The starting design was an 85-residue helical minibinder directed at a JAB domain-containing protein from Burkholderiales.

Target sequence: MIEPHTFELPGATWRIVFSIDVLRALDSHRQLGKRDREAVGQLFSPDLTRDEIVIDGATVLPPVNATCYGVVFSPEAARRERERYFAQGRHCVGIWHSHPEHAPSPSGIDLHLAADHARAARANLTGLVFVIVGKASFPDGLFVGVHDGEQLHRARLI

Starting binder sequence: MRTWDEDAEDANFFFTALFFLYRLYYPRGRRISERRRRNIERQARKYAKRAPPFAEDIYAAYNALMDGDFDRFLRLSRRFFRLFR

Predicted structure:
């Protein structure tokens, strides 16, 4: 049932591959129950030099404060986590968060994701992978994109 | 006092963002806006200050990318990433 998922941006020469372990971890955070809370975390890859960027790590960050429209996490906690994973040879490539929608759509999510991404990337870094975990089973419940600091570019399953 | 590993992770985070920016725009024939360019320059200075041992690498990669020297940019970025596995 679960196999690695490979995503590609239109016109790109590189791909994003989610390992089975990462897909299982993200799947476990789908907000299927009424009491399930929004979750947020970071994504990690062991090697950024290849045309396939394998994401083999997904973490959960403790939420801090709600801001007005998005997922909130401590920048310090995120940095400490990145340092721990970097010591193990892994590079932070982006963030993920869960959403209570059945399947994220690009039009309904673009504005919300842009605001959330801008807040999460407070350091104004660009080009990070952005993932939303919706209620639907994967792949339909998985949104994958890359935010350049101005626009969110959706990747397509291949 | 920050350790070498902490400085390396900060530099790696900046390089990662810059490498994704390259992949997103330049092979697709797109340009970033001047406002975005100035913002990225500010981030390069910020990260060079936070990670002094890597400041030359950070500036070299930023300048190569912004000058359109993509062969140099790719060499610098790949060499940097290989330092850490």
């Amino acid at each position: 049932m679960i196999e690695p998922h490979t995503f590609e941006l239109p016109g790109a020469t590189w791909r994003i591959v989610f390992s089975i372990d990462v897909l299982r971890a993200l799947d476990s955070h789908r907000q299927l129950g009424k009491r399930d809370r929004e979750a947020v975390g970071q994504l990690f890859s062991p090697d950024l030099t290849r045309d396939e960027i394998v994401i083999d790590g997904a973490t959960v960050l403790p939420p801090v404060n709600a801001t007005c429209y998005g997922v909130v996490f401590s920048p310090e906690a995120a940095r400490r986590e990145r340092e721990r994973y970097f010591a193990q040879g892994r590079h932070c490539v982006g963030i993920w968060h869960s959403h209570p929608e059945h399947a994220p759509s690009p039009s309904g999510i673009d504005l919300h994701l842009a605001a959330d991404h801008a807040r999460a990337a407070r350091a104004n870094l660009t080009g990070l992978v952005f993932v939303i975990v919706g209620k639907a089973s994967f792949p339909d419940g998985l949104f994958v994109g890359v935010h350049d600091g101005e626009q969110l570019h959706r990747a397509r399953l291949i | 006092m920050r350790t070498w590993d902490e400085d390396a992770e900060d530099a790696n985070f900046f390089f990662t963002a810059l490498f994704f920016l390259y992949r997103l725009y330049y092979p697709r024939g797109r340009r970033i806006s001047e406002r975005r360019r100035r913002n990225i320059e500010r981030q390069a200075r910020k990260y060079a200050k936070r990670a002094p041992p890597f400041a030359e690498d950070i500036y070299a990669a930023y300048n190569a990318l912004m000058d359109g020297d993509f062969d140099r940019f790719l060499r610098l970025s790949r060499r940097f990433f290989r330092l850490f596995r």

The binder's first helix lay across the target and supplied most of the interface. Its early turns met the target helix bearing Arg82, Glu83 and Phe86, while binder Phe13, Thr16 and Phe20 covered a largely hydrophobic surface that included target Trp14, Leu48, Val93 and Leu125. The binder's second and fourth helices added contacts on either side.

All structures and outcomes described here were predicted by computation, and none was checked by experiment. Substitutions were made in the binder, and each mutant was compared with the baseline, meaning the best design up to that point.

The mutant combining Glu6→Gln, Glu9→Arg and Ser33→Glu ranked worse than the starting design and was discarded. It removed two negative charges near target Glu83, but also gave up the salt bridge from binder Glu9 to target Arg82 and placed Glu33 near the like-charged target Glu150. These costs may have outweighed any electrostatic relief.

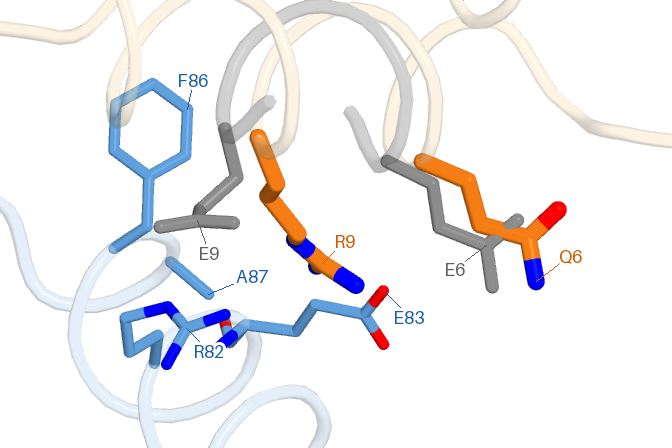
Glu9→Arg and Glu6→Gln beside target Arg82, Glu83 and Phe86, with old side chains in gray, new ones in orange and target residues in blue. Throughout, dashed lines are the polar contacts of just the one model drawn; the text goes by what most predictions agree on, which may be fewer bonds.

Glu9→Ser alone was predicted to boost binding greatly and became the baseline. Serine kept the contacts with target Glu83 and Phe86, shedding both the salt bridge to Arg82 and the repulsion from Glu83. The salt bridge was therefore dispensable. Since the arginine mutant had also removed that repulsion, serine's small size probably mattered as well, perhaps by letting the two helices settle together.

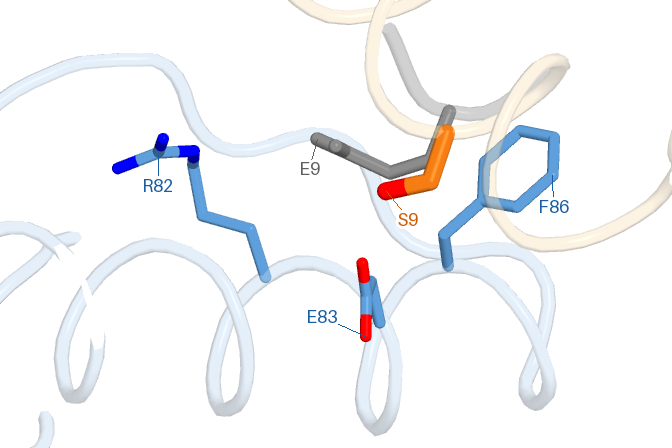
Glu9→Ser with target Arg82, Glu83 and Phe86.

Phe19→Tyr with Gln43→Leu was predicted to weaken binding, and neither was kept. Tyr19 made fuller contact with target Leu48, while position 43 shifted from target Leu125 to Asn124, a polar partner less suited to leucine. Elsewhere, binder Arg28 lost a hydrogen bond to target His153 and binder Arg85 a salt bridge to target Asp47.

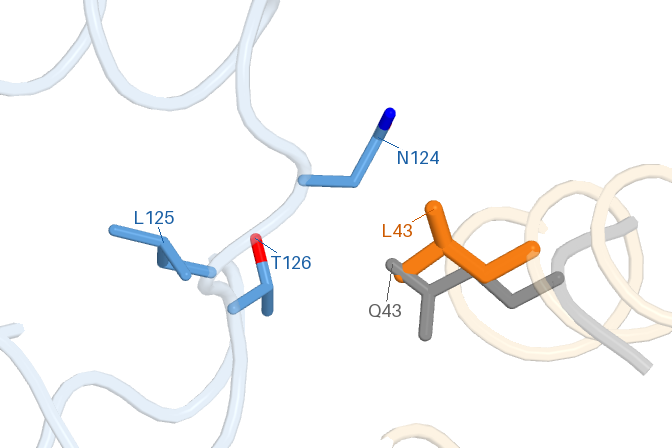
Gln43→Leu with target Asn124, Leu125 and Thr126.

Together, Asn12→Val, Lys46→Met and Phe84→Tyr ranked about level with the baseline, which was retained. Val12 still rested against target Phe86 and His91 but could not keep asparagine's hydrogen bond to His91. Tyr84 stayed on Phe86 and gained a backbone hydrogen bond with His91, possibly in compensation. Neither residue at position 46 engaged the target steadily.

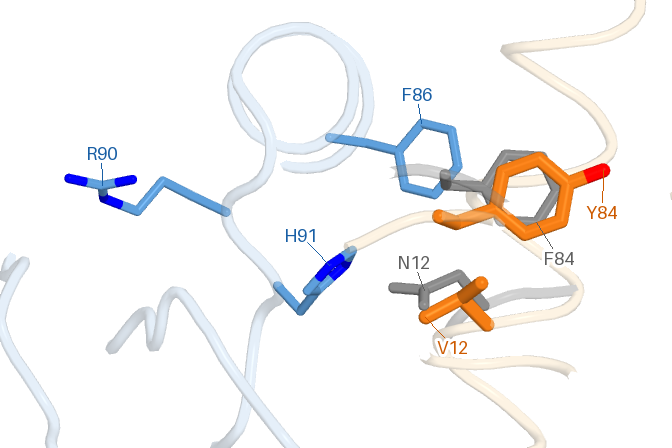
Asn12→Val and Phe84→Tyr with target Phe86, Arg90 and His91.

The combination of Phe13→His, Phe20→Lys and Ser33→Tyr was predicted to be very harmful and was rejected. The mutant could not be placed reliably on the target, so its contacts were unknown. In the baseline, Phe13 had lain against target Arg82, Cys92, Leu125 and Leu128, and Phe20 against Trp14, Val93 and Val129. Putting polar or charged groups on these mostly nonpolar surfaces was the likeliest cause.

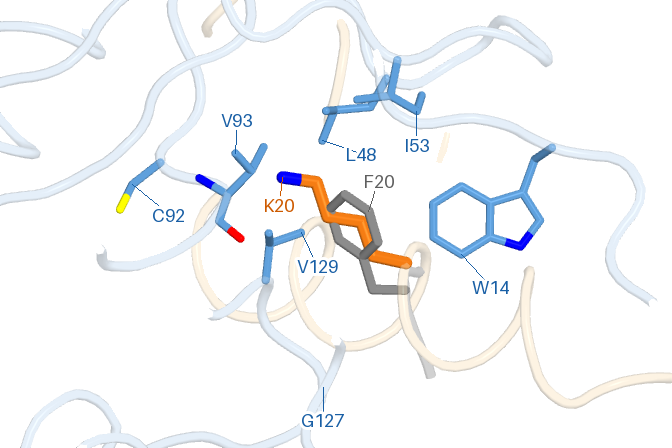
Phe20→Lys, with the mutant superimposed on the baseline pose, among target Trp14, Leu48, Val93 and Val129.

A mutant carrying Glu6→Gln, Arg36→Leu and Lys46→Glu was predicted to strengthen binding, and all three substitutions were carried forward. Gln6 kept its contact with target Glu83 without the opposing negative charge. Leu36 remained against target Asp148 and Glu150 despite losing arginine's salt bridges to them, and Glu46 had no steady partner. Charge relief at position 6 was a plausible contributor, although the shared gain could not be apportioned.

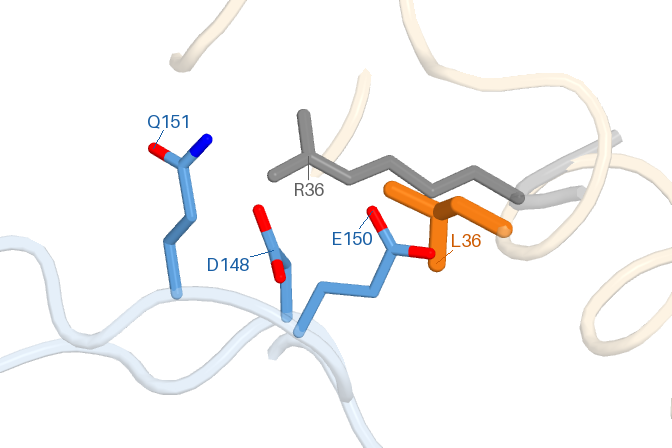
Arg36→Leu with target Asp148, Glu150 and Gln151.

Ser9→Asn, Arg23→Lys and Tyr25→Met were together expected to hurt considerably and were dropped. Lys23 stayed against target Trp14 but lost arginine's hydrogen bond to the backbone of target Arg50. Met25 kept neither tyrosine's hydrogen bond to target Asp148 nor its contact with His153. Asn9 touched the same residues as serine, yet binder Arg2 and Asp10 nearby lost their salt bridges to target Glu83 and Arg79, respectively.

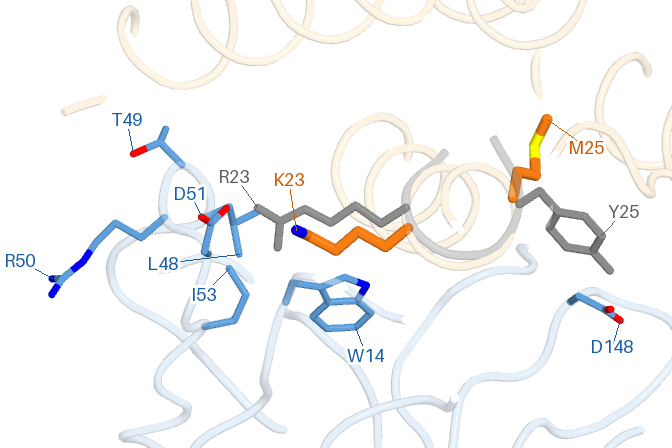
Arg23→Lys and Tyr25→Met with target Trp14, Arg50, Asp51 and Asp148.

Thr16→Ile, Phe20→Asn and Pro27→Ile gave a mutant that ranked far worse, leaving the baseline in place. Asn20 formed a hydrogen bond to the backbone of target Gly127 but lost the ring's contacts with Val93, Leu128 and Val129. Ile16 also lost target Val93, and position 27 still only grazed target Thr13. The new hydrogen bond appeared a poor exchange for hydrophobic coverage of the target's strands.

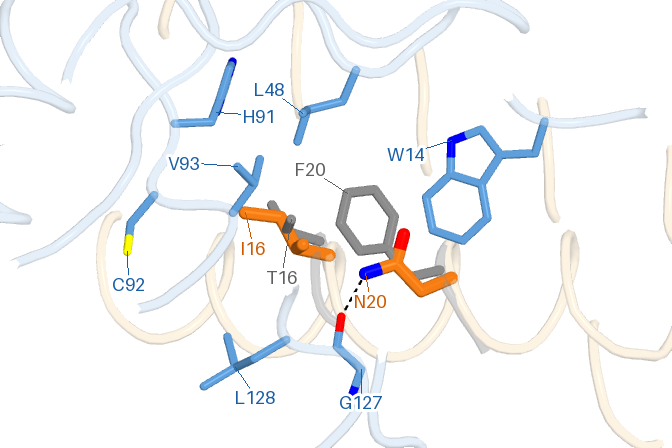
Phe20→Asn and Thr16→Ile with target Trp14, Leu48, Val93, Gly127 and Leu128.

Pairing Ser9→Tyr with Asn12→Ser was predicted to diminish binding sharply, and the pair was discarded. Tyr9 reached further, to target Arg79 and Arg82, and formed a hydrogen bond with the latter. However, binder Arg2 and Gln6 lost their interactions with target Glu83, as though the ring had displaced that end of the helix. Ser12 also lacked the hydrogen bond to target His91.

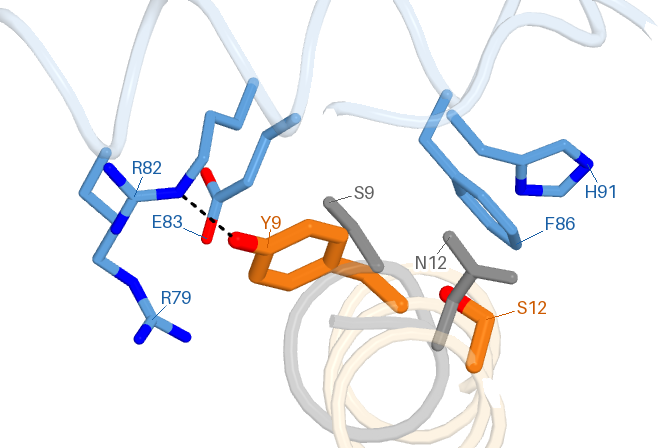
Ser9→Tyr and Asn12→Ser with target Arg79, Arg82, Glu83, Phe86 and His91.

Phe13→Trp, Leu21→Glu and Arg85→Met were predicted to be harmless as a set, but offered no clear gain and were not adopted. Trp13 touched the same target residues as phenylalanine, suggesting room for a larger aromatic ring. Glu21 formed hydrogen bonds to target Thr126 and the Gly127 backbone, a benefit perhaps offset by the nearby negative charge of Asp148. Met85 rested against target Asp47.

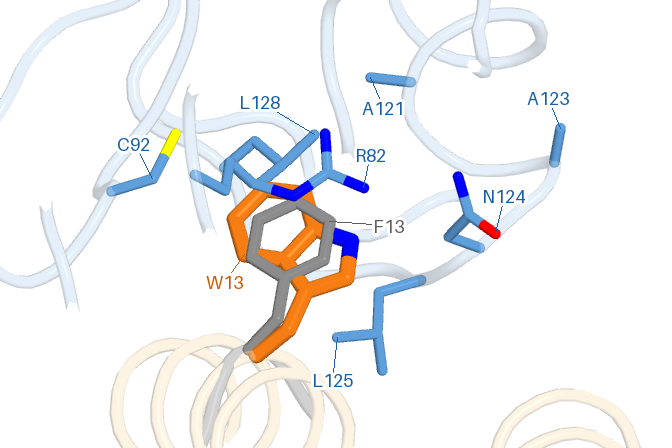
Phe13→Trp with target Arg82, Cys92, Asn124, Leu125 and Leu128.

Gln6→Glu together with Leu24→His ranked worse and was not retained. Glu6 restored the like-charge pairing with target Glu83. His24 gained a hydrogen bond to target His153 but lost leucine's hydrophobic contact with Val146. Either change could have accounted for the decline.

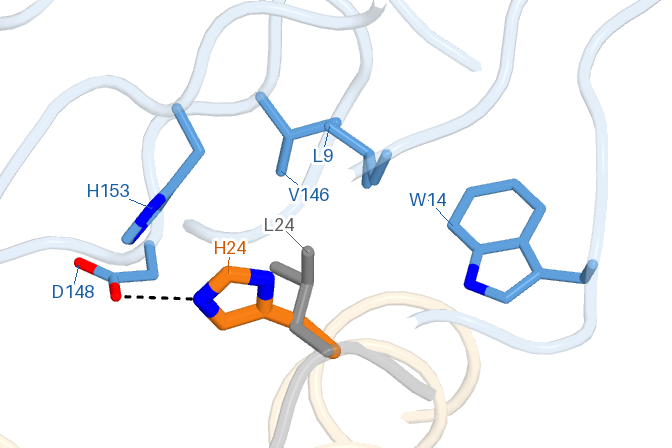
Leu24→His with target Trp14, Val146, Asp148 and His153.

The mutant with Ser9→Val, Asp10→Tyr and Pro27→Asn was predicted to weaken binding substantially and was set aside. Tyr10 gave up aspartate's salt bridge and only brushed target Arg79, while Asn27 gained a hydrogen bond to target Thr13. The branched Val9 added contact with target Arg82, but binder Arg2 and Gln6 again lost their hold on target Glu83, consistent with crowding at position 9.

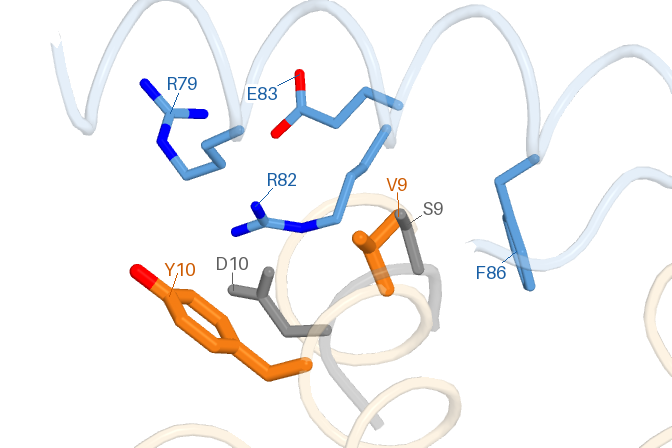
Ser9→Val and Asp10→Tyr with target Arg79, Arg82, Glu83 and Phe86.

Ala17→Gln and Asn39→Lys were jointly expected to help, and this mutant became the baseline. Alanine had touched target Leu125 and Leu128, whereas the longer Gln17 ran along Thr126, Gly127 and Leu128 and formed a hydrogen bond to the Thr126 backbone. Asn39 had lacked a steady partner, but Lys39 reached target Asn124, Thr126 and Gly149, hydrogen bonding to the Gly149 backbone. Both side chains seemed to offer the length and hydrogen-bond donors needed to engage these loops, though neither was tested alone.

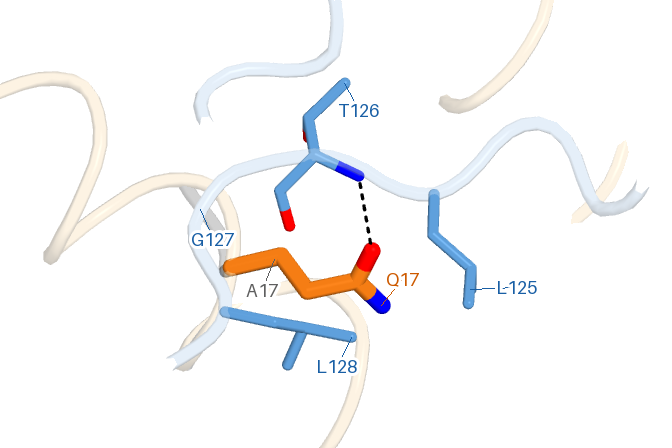
Ala17→Gln with target Leu125, Thr126, Gly127 and Leu128.

Combining Ser9→Met, Arg30→Thr and Arg35→His was predicted to be strongly harmful, and the baseline stood. Met9 spread onto target Arg79 and Arg82, while binder Arg2 and Gln6 lost target Glu83, repeating the pattern seen with tyrosine and valine. The shorter, mostly neutral His35 lost arginine's salt bridge to target Glu150, and Thr30 gave up only a marginal contact with target Gln151.

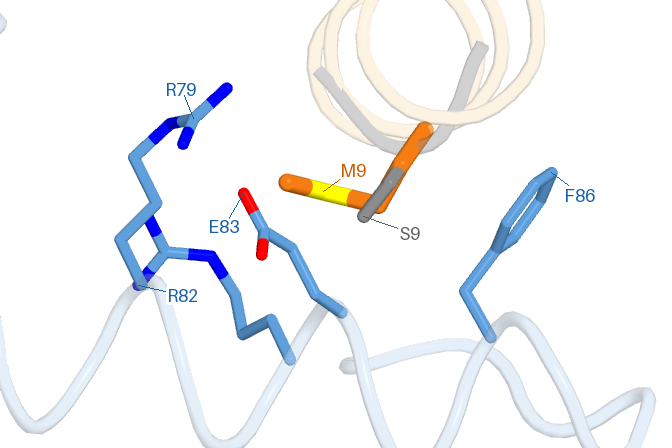
Ser9→Met with target Arg79, Arg82, Glu83 and Phe86.

The single substitution Tyr25→His left predicted binding essentially unchanged and was not carried forward. Histidine preserved the hydrogen bond and contact with target Asp148, losing the contact with His153. This suggested that His153 was a dispensable partner for this position and that either polar ring could serve Asp148.

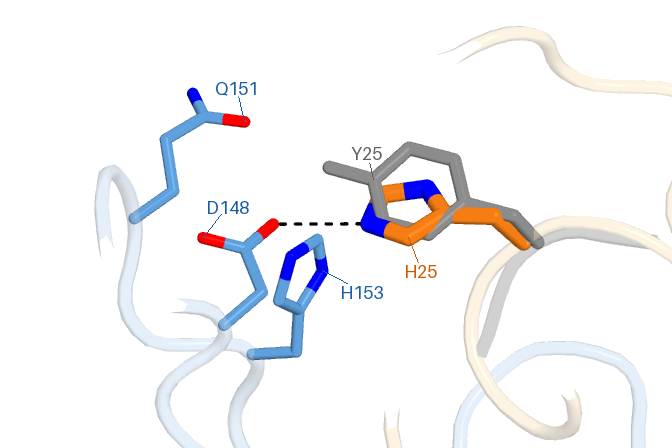
Tyr25→His with target Asp148, Gln151 and His153.

With Phe20→Pro and Lys39→Arg, the design ranked far worse, and both were rejected. The binder shifted on the target. Of the surface that Phe20 had covered, spanning target Trp14, Leu48, Val93, Gly127 and Val129, proline retained only Gly127, and it may also have distorted the binder's first helix. Arg39 lost lysine's hydrogen bond to the target Gly149 backbone and made only glancing contacts.

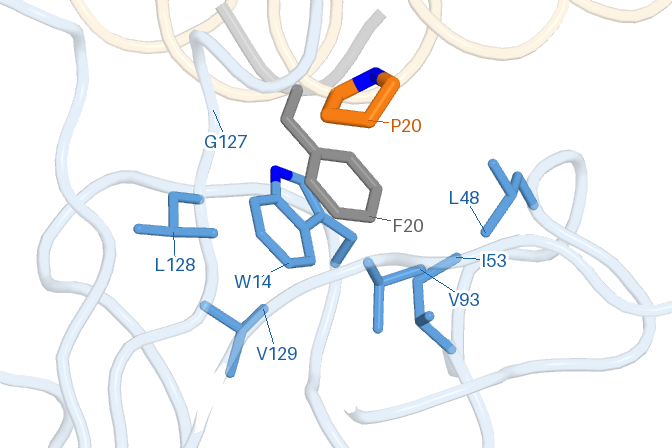
Phe20→Pro with target Trp14, Leu48, Val93, Gly127 and Val129.

Reversing an earlier change with Glu46→Lys made little difference to the ranking, so Glu46 stayed. In this baseline the glutamate had formed a hydrogen bond to target Asn124, whereas lysine found no steady partner. That bond appeared to count for little, which suggested that the earlier gain had come mainly from Gln6, Leu36 or both.

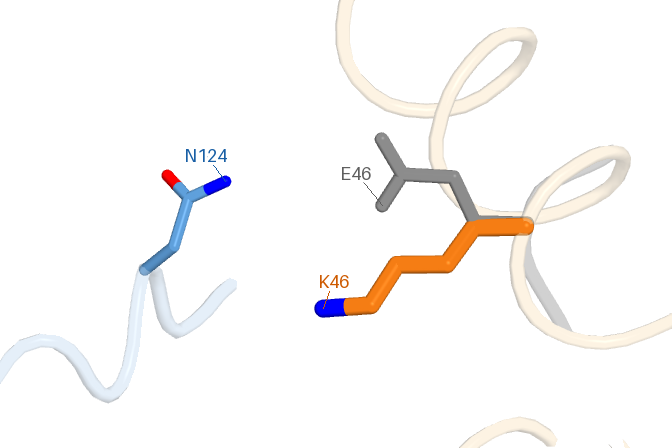
Glu46→Lys with target Asn124.

The best design overall carried Glu6→Gln, Glu9→Ser, Ala17→Gln, Arg36→Leu, Asn39→Lys and Lys46→Glu. It ranked far better than the starting design, and its interface was predicted with confidence.

Final binder sequence: MRTWDQDASDANFFFTQLFFLYRLYYPRGRRISERLRRKIERQAREYAKRAPPFAEDIYAAYNALMDGDFDRFLRLSRRFFRLFR

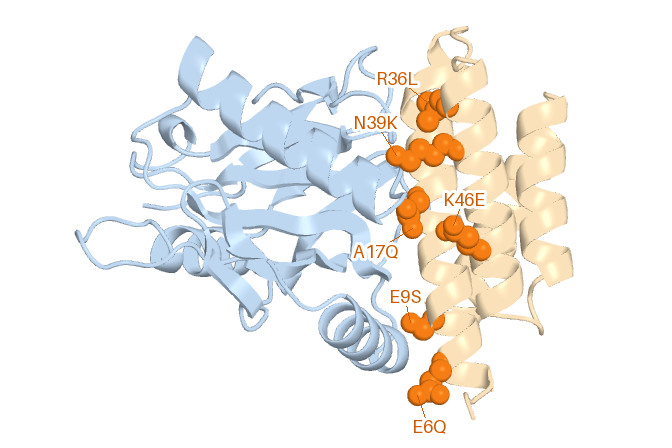
The final complex, with the target in pale blue, the binder in pale orange and the side chains that differ from the start as orange spheres.

Taken together, the predictions favored a helix anchored by aromatic residues at binder positions 13 and 20. Phe20 covered target Trp14, Leu48, Val93 and Val129, and every mutant that replaced it, with lysine, asparagine or proline, ranked far worse. Position 13 appeared to accept phenylalanine or tryptophan against target Cys92, Leu125 and Leu128, and Leu24 extended the hydrophobic face to target Val146. Beside target Glu83 and Phe86, the predictions favored a small serine at position 9, the only gain traced to a single substitution, and a neutral glutamine at position 6.

Around this core, the favored design used long polar side chains to reach the target's backbone: Gln17 to Thr126, Arg23 to Arg50 and Lys39 to Gly149. Position 25 took tyrosine or histidine as a hydrogen-bond partner for target Asp148, while position 46 appeared permissive. The changes to avoid, although mostly seen in combination with others, were side chains larger than serine at position 9, acidic residues at positions 6 and 9, and polar or helix-breaking replacements at the aromatic anchors, even when they brought a new hydrogen bond.